# Minibinder design against L-2-amino-thiazoline-4-carboxylic acid hydrolase

The target is L-2-amino-thiazoline-4-carboxylic acid hydrolase from Eubacteriales, possibly a single domain of the protein. Its site combines a helical surface with the C-terminal tail. All structures and outcomes here are computed, and none comes from an experiment.

Target sequence: MVKEYSKDQNEAYNKKETYTYEEVRAMVESCMEDRARYLAFFYKVMPKELFDLYAKKALYAYGEYKANGLGFGKGHEGDPAGLAQFLVDVNGVANTLAVGNKILEKNEEYTTVRMEGKCALVQGWEKMGLSPEEVGYLCDIASYGDFGHANALGLTGTWLCASAHAGCDYCDFKIEKMKEKMIV

Starting 71-residue binder: GETEEQAKARKKKLKELKKDPKVKELLKKTKVSIDGDSVIIKSKNKFHAESLKSDLKVAGYTKVEVEPDND

Predicted structure:
Amino acid sequence: MVKEYSKDQNEAYNKKETYTYEEVRAMVESCMEDRARYLAFFYKVMPKELFDLYAKKALYAYGEYKANGLGFGKGHEGDPAGLAQFLVDVNGVANTLAVGNKILEKNEEYTTVRMEGKCALVQGWEKMGLSPEEVGYLCDIASYGDFGHANALGLTGTWLCASAHAGCDYCDFKIEKMKEKMIV
Amino acid sequence: GETEEQAKARKKKLKELKKDPKVKELLKKTKVSIDGDSVIIKSKNKFHAESLKSDLKVAGYTKVEVEPDND
């Protein structure tokens, strides 16, 4: 005989009406860390050459979907500063709640976004005990999502530095008008 | 080194890769030098070279280097 967990007990777990900023930020961070672990287990079980090839394809397509399917950054096609503003706006990208994105540099040709906080993806991989080299590699793989997102908007995104790599204190994402789309 | 059987398998996989429209486009946009299982890829777009490198490694090319094309 299966004894059902009481309805009132389940409702009590979900009855909180409001959450503080810090609670929401921590929830966002936790979800991002879990996403990192999801990617890392594909890395752990797949032959490495196949993972390298197909994870890049999958992440790039996911990035394209952010623009084309979810509408992220729509209206900023070909506009480096516009995409940068979308990425720093908490109403545009929830990840900025955890990492504090800001516009570092802006001119006629490009705009650069800096992530000053600890990247939740890197944090997730480090908590799994992955080596610095593996963390840097998975950061590079995950970056294909950023490239696909920018490319779908007629832009090119480049990580000038990522804190997952030695010698980088911050993550700096340069956005410029796309001359040629990546082939992934 | 590489056996005759391994070389045949690698070359067969490359032939199949060349049927992929994306690989065909990458080959048009890059300069590729192949010597045995070694490859040098020159490209003005580093991501084109990196994409092609990933495909070649799956096909069995073990020594793939990427260089800028400064022309």

The target's helices contribute E49, L50, D52, L53, K56, K57, Y144 and F147, and its tail contributes E180, K181, M182, I183 and V184. The starting binder faces them with helices 2 and 3. Each round makes substitutions in the parent sequence, the best binder so far, and is compared with it.

## Round 1: D55T

Binder D55, in helix 3, only grazes target L53. Changing it to threonine is predicted to boost binding, and D55T joins the parent sequence. T55 touches L53 just as lightly, while binder N45 gains a hydrogen bond to target E180. Removing a charge beside the hydrophobic leucine may help, though the local contacts do not establish this.

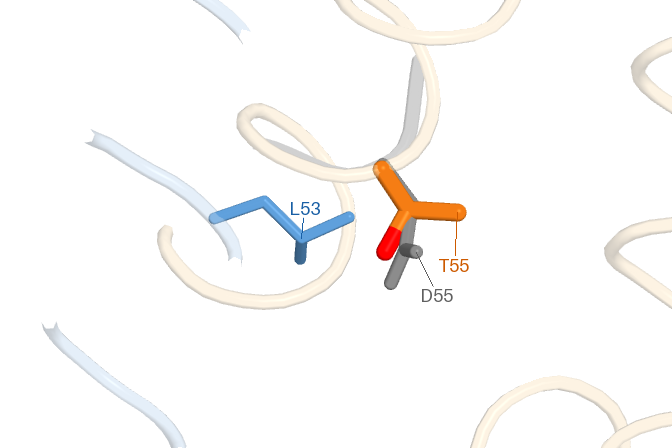
D55T beside target L53, with the old side chain gray, the new one orange and target residues blue. Here and below, any dashes link polar atoms that lie close in one sampled model; the text goes by what most predictions agree on, which may be fewer bonds.

## Round 2: L26F+S54F+V58L

Binder L26, in helix 2, rests on target I183. In helix 3, S54 hydrogen-bonds to target D52 and K56 and touches L53, while V58 sits against target E49, L50 and L53. The result is a large predicted loss, with no reliable placement of the binder. All three side chains grow, so crowding is plausible, and phenylalanine cannot make the serine's hydrogen bonds.

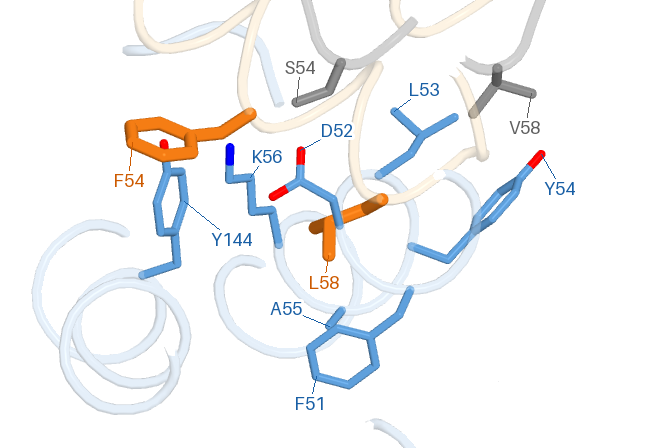
S54F and V58L overlaid on the parent's pose, near target D52, L53, K56 and Y144.

## Round 3: L26W+K57S

Binder L26 contacts target I183, and binder K57, in helix 3, lies against target E49. Together these substitutions are predicted to diminish binding sharply, and the binding mode becomes uncertain. Tryptophan may be too bulky beside the tail, or serine too short to reach E49.

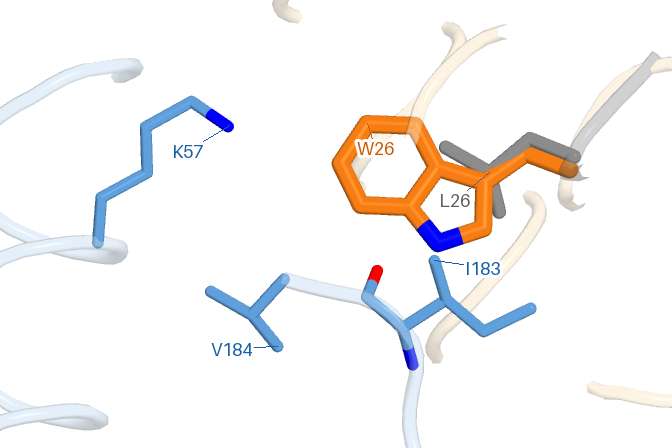
L26W overlaid on the parent's pose, with target K57, I183 and V184.

## Round 4: K29Y+S54N

Binder K29, in helix 2, forms a salt bridge with target E180 and leans on I183; binder S54 hydrogen-bonds to target D52 and K56. A large predicted loss follows, without a dependable model of the complex. Tyrosine removes the charge that pairs with E180, and asparagine may not reproduce the short serine's bonding geometry.

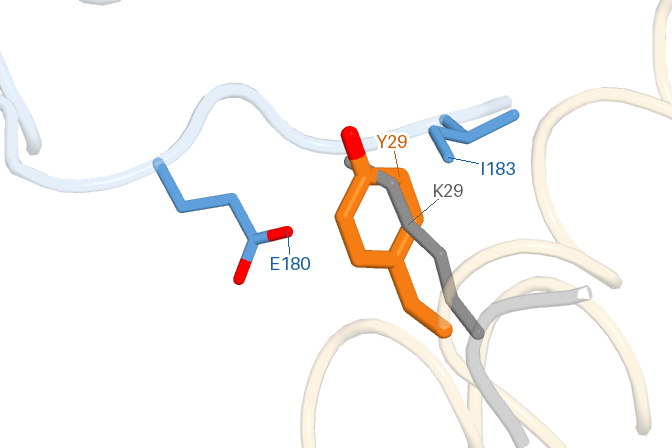
K29Y overlaid on the parent's pose, with target E180 and I183.

## Round 5: N45D+F47M+H48Y

Binder loop residue N45 hydrogen-bonds to target E180. In helix 3, F47 lies on target F147 and M182, while H48 touches target E180, M182 and I183 and hydrogen-bonds to the K181 backbone. This set is predicted to diminish binding greatly, leaving the binder's position unresolved. Possible causes include repulsion between aspartate and E180, a missing ring at 47 and an oversized ring at 48.

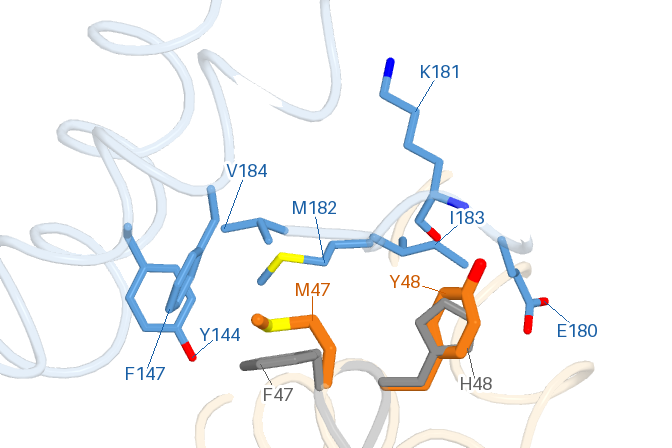
H48Y and F47M overlaid on the parent's pose, near target Y144, F147 and E180 to V184.

## Round 6: F47E+H48V+V58L

Binder F47 covers target F147 and M182, H48 holds the target's tail, and V58 meets target E49, L50 and L53. The predicted loss is large, and no trustworthy arrangement emerges. Glutamate would put a charge on a hydrophobic patch, and valine lacks histidine's hydrogen-bonding groups, though the leucine could also contribute.

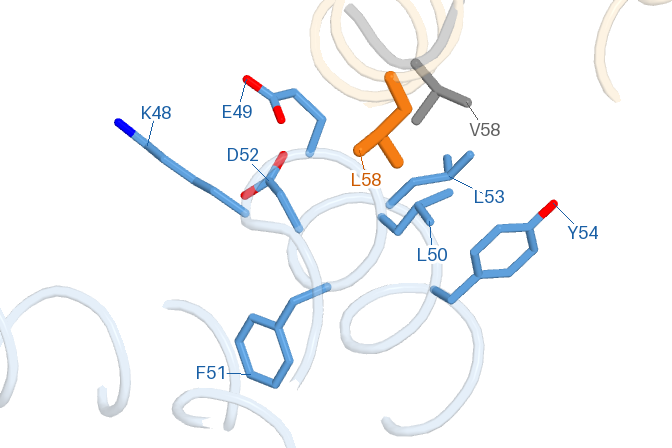
V58L overlaid on the parent's pose, beside target K48 to Y54.

## Round 7: D20K+S54E+K57R

Binder D20, in a loop, makes a salt bridge with target K57. Binder S54 bonds to target D52 and K56, and the binder's own K57 touches target E49. The variant shows a large predicted loss and cannot be placed with confidence. Lysine at 20 would face a like charge, as would glutamate at 54 near D52; the milder K57R cannot be judged separately.

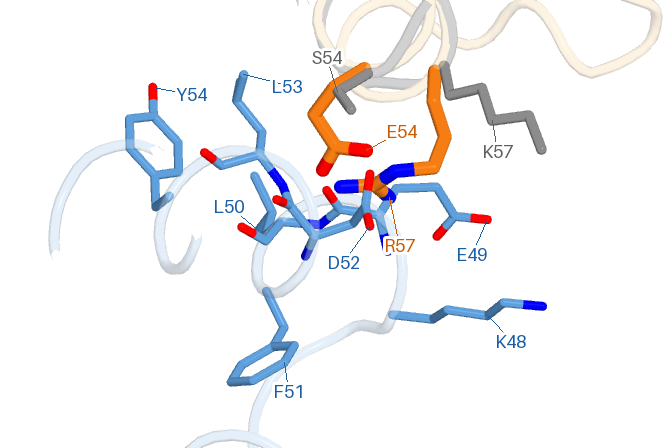
S54E and K57R overlaid on the parent's pose, beside target K48 to Y54.

## Round 8: F47L+E50D+V58I

Binder F47 sits on target F147 and M182, E50 in helix 3 brushes target K56 and Y144, and V58 contacts target E49, L50 and L53. These conservative substitutions are predicted to diminish binding steeply, with no settled binding mode. Shape may matter as much as chemical class here, since leucine lacks the flat ring and isoleucine adds bulk.

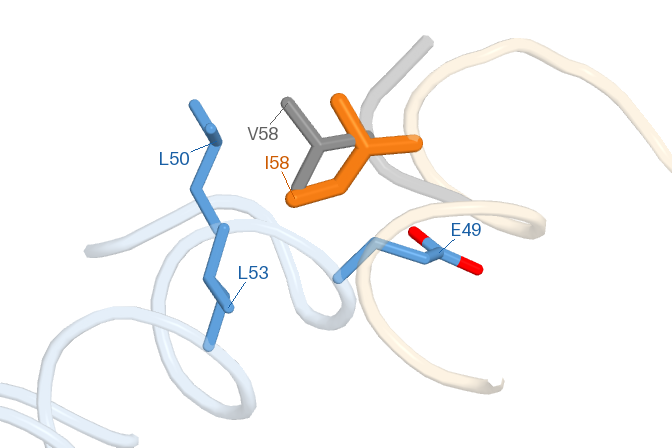
V58I with target E49, L50 and L53.

## Round 9: K15S+S51I+K57Q

Binder K15, in helix 1, has no lasting target contact. S51, in helix 3, hydrogen-bonds to the backbone of target I183, and binder K57 lies on target E49. The outcome is a large predicted loss, with the docking left uncertain. Isoleucine removes the hydroxyl and branches close to the backbone, which may crowd the tail. Glutamine also removes a positive charge near E49.

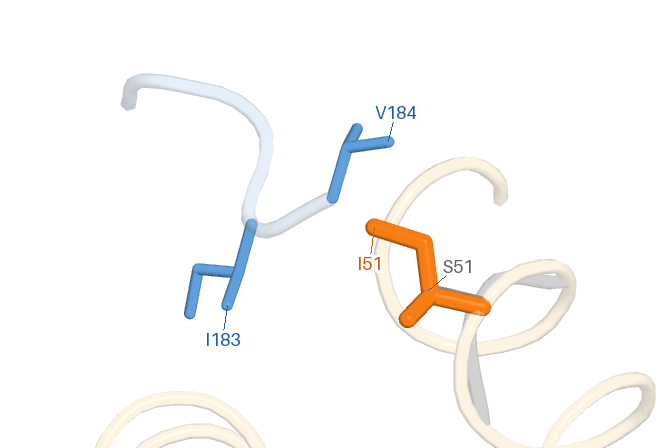
S51I overlaid on the parent's pose, with target I183 and V184.

## Round 10: H48L

Binder H48 touches target E180, M182 and I183 and hydrogen-bonds to the K181 backbone. Leucine here is predicted to diminish binding greatly. L48 keeps only the contact with I183. This single substitution suggests that the tail needs histidine's flat, polar ring, which offers both packing and hydrogen bonding. It may also partly explain rounds 5 and 6.

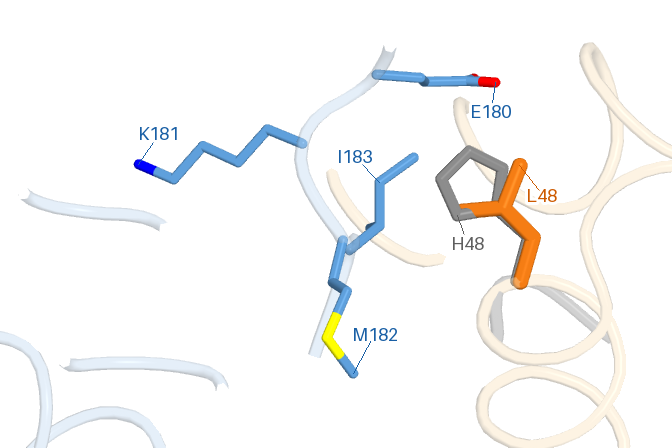
H48L with target E180, K181, M182 and I183.

## Round 11: K22L+K29F

In helix 2, binder K22 and K29 both lean on target I183. K22 also hydrogen-bonds to the backbone of target V184, and K29 pairs with target E180. Replacing both brings a large predicted loss and no credible docked structure. Hydrophobic side chains might still cover I183, but they cannot supply the lysines' polar interactions.

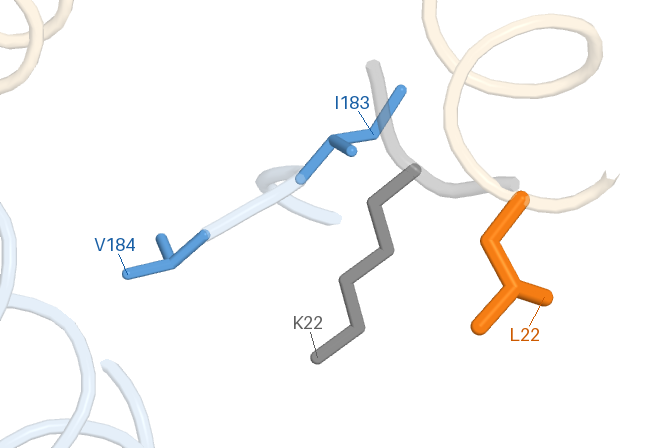
K22L overlaid on the parent's pose, with target I183 and V184.

## Round 12: F47Y+S51M

Binder F47 lies on target F147 and M182, and S51 hydrogen-bonds to the target I183 backbone. The pair yields a predicted gain, and both substitutions enter the parent sequence. Y47 keeps the ring's contacts, M51 lies against target K56 and V184, and binder H48 now bonds to the I183 backbone. Flexible methionine may fill space between the target's helix and tail while histidine takes over the serine's bond. Neither substitution is tested alone, so the credit cannot be divided.

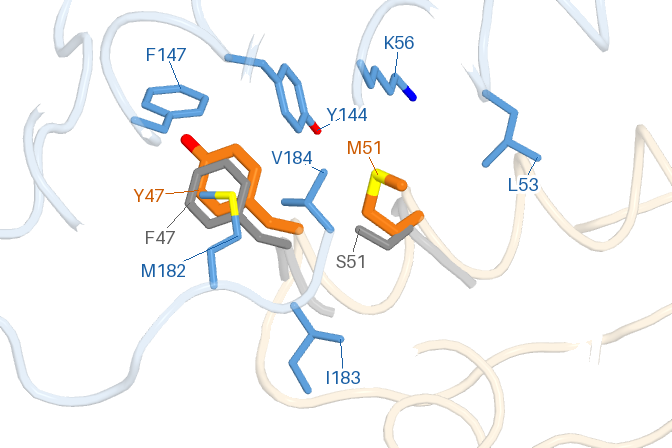
S51M and F47Y with target K56, Y144, F147 and M182 to V184.

## Round 13: M51I+S54E

Binder M51 contacts target K56 and V184, while S54 bonds to target D52 and K56 and touches L53. This combination is predicted to diminish binding severely, and the model finds no convincing placement. Both new residues appeared in earlier losses, also in combination. Branching at 51 and an acid near D52 remain plausible causes.

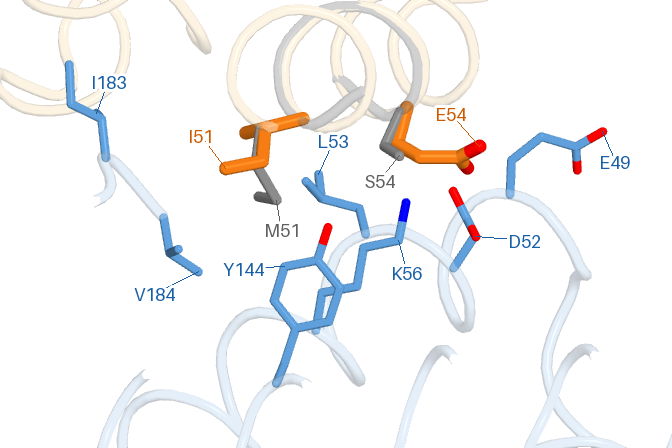
M51I and S54E overlaid on the parent's pose, near target D52, L53, K56, Y144 and V184.

## Round 14: D37N+A49G+T55H

Binder D37, in a loop, and A49, in helix 3, make no persistent target contact, and T55 only skims target L53. The trio is predicted to boost binding and is carried into the parent sequence. H55 now rests properly on L53, while N37 and G49 still make no steady contact. The gain comes despite losing the salt bridge from binder D20 to target K57 and the bond from binder K22 to the target V184 backbone. Better coverage of L53 is a likely contributor, but indirect effects of the other two substitutions cannot be excluded.

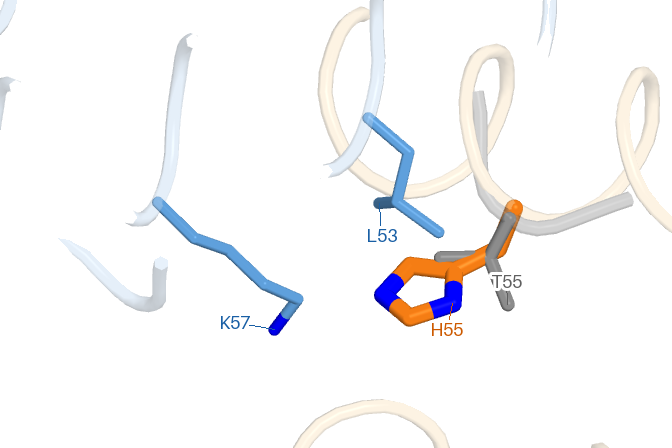
T55H with target L53 and K57.

## Round 15: E25Y+M51V

Binder E25, in helix 2, touches target I183, and M51 in the current parent reaches target K56, Y144 and V184. The predicted loss is large. Y25 keeps I183 and adds a hydrogen bond to target E180, but V51 no longer reaches K56. Binder H48 loses its contact with target M182 and its bond to the I183 backbone, and binder K29 leaves I183. Binder K22 regains its V184 bond but approaches the like-charged target K57. Either substitution may have disturbed the hold on the tail.

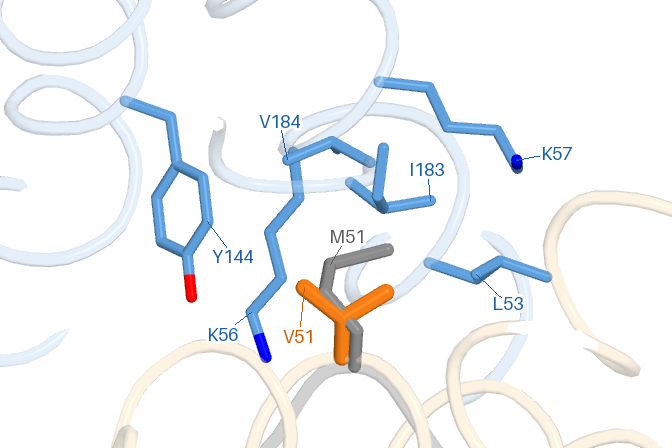
M51V with target L53, K56, Y144, I183 and V184.

## Round 16: M51R

Binder M51 lies among target K56, Y144 and V184. Arginine in its place is predicted to diminish binding. R51 keeps Y144 and V184 but not K56, and both it and binder S54 hydrogen-bond to the target L53 backbone. S54 loses its bond to K56, and binder H48 loses target M182. Arginine has the reach, but its positive charge probably sits poorly beside K56.

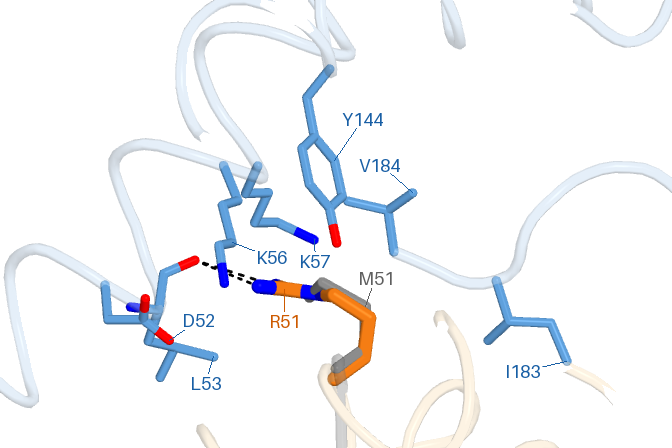
M51R with target L53, K56, Y144 and V184.

## Round 17: H55I

Binder H55 rests on target L53. Isoleucine gives a predicted loss. I55 still contacts L53 and binder K22 recovers its bond to the target V184 backbone, but binder H48 loses target M182. The contacts do not clearly explain the result, though it suggests that greater hydrophobicity is not enough at 55.

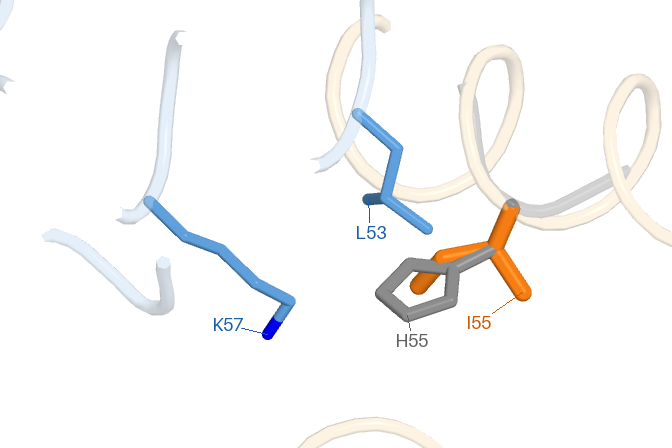
H55I with target L53 and K57.

## Round 18: E25Q+S54D+V58A

Binder E25 touches target I183, S54 bonds to target D52 and K56, and V58 covers target E49, L50 and L53. The substitutions produce a large predicted loss, with no well-defined complex. Aspartate may repel D52, and alanine probably leaves the two leucines less covered.

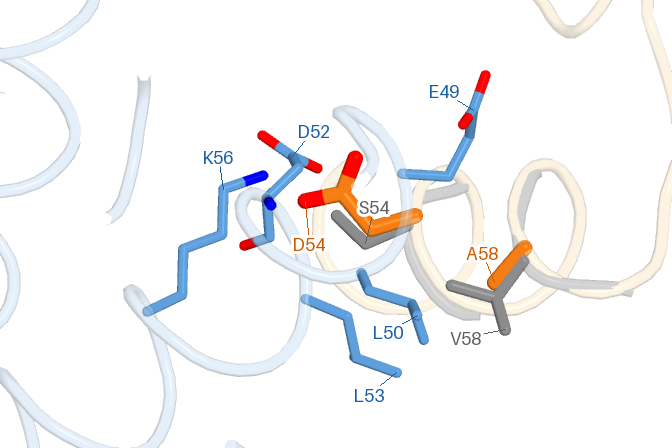
S54D and V58A overlaid on the parent's pose, with target E49, L50, D52, L53 and K56.

## What the target wants from a binder

The best design is the round 14 sequence, carrying D37N+F47Y+A49G+S51M+D55H. It shows a large predicted gain over the start, and its interface is modelled with confidence.

Final sequence: GETEEQAKARKKKLKELKKDPKVKELLKKTKVSIDGNSVIIKSKNKYHGEMLKSHLKVAGYTKVEVEPDND

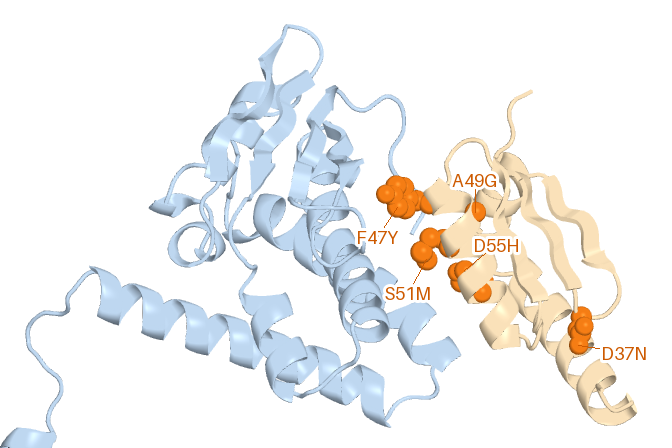
The final complex, with the target pale blue, the binder pale orange and side chains that differ from the start as orange spheres.

At the target's tail, the predictions favor histidine at binder position 48, touching M182 and I183 and bonding to the backbone. They also favor an aromatic ring at 47 over target F147 and M182, and a long, flexible, uncharged methionine at 51 among target K56, Y144 and V184. Binder E25, L26 and K29 cover target I183, with K29 also pairing with target E180.

Along the target's helix, the favored design has a small hydroxyl at binder 54 for target D52 and K56, histidine at 55 on target L53, lysine at 57 against target E49, and valine at 58 over target E49, L50 and L53.

Single substitutions argue against leucine at binder 48, arginine at 51 and isoleucine in place of H55. The predictions also disfavor branched residues at 51, aromatics at 26 or 29, non-aromatics at 47, and replacing S54, K57 or V58. Those warnings are less certain, because each comes from substitutions tested together.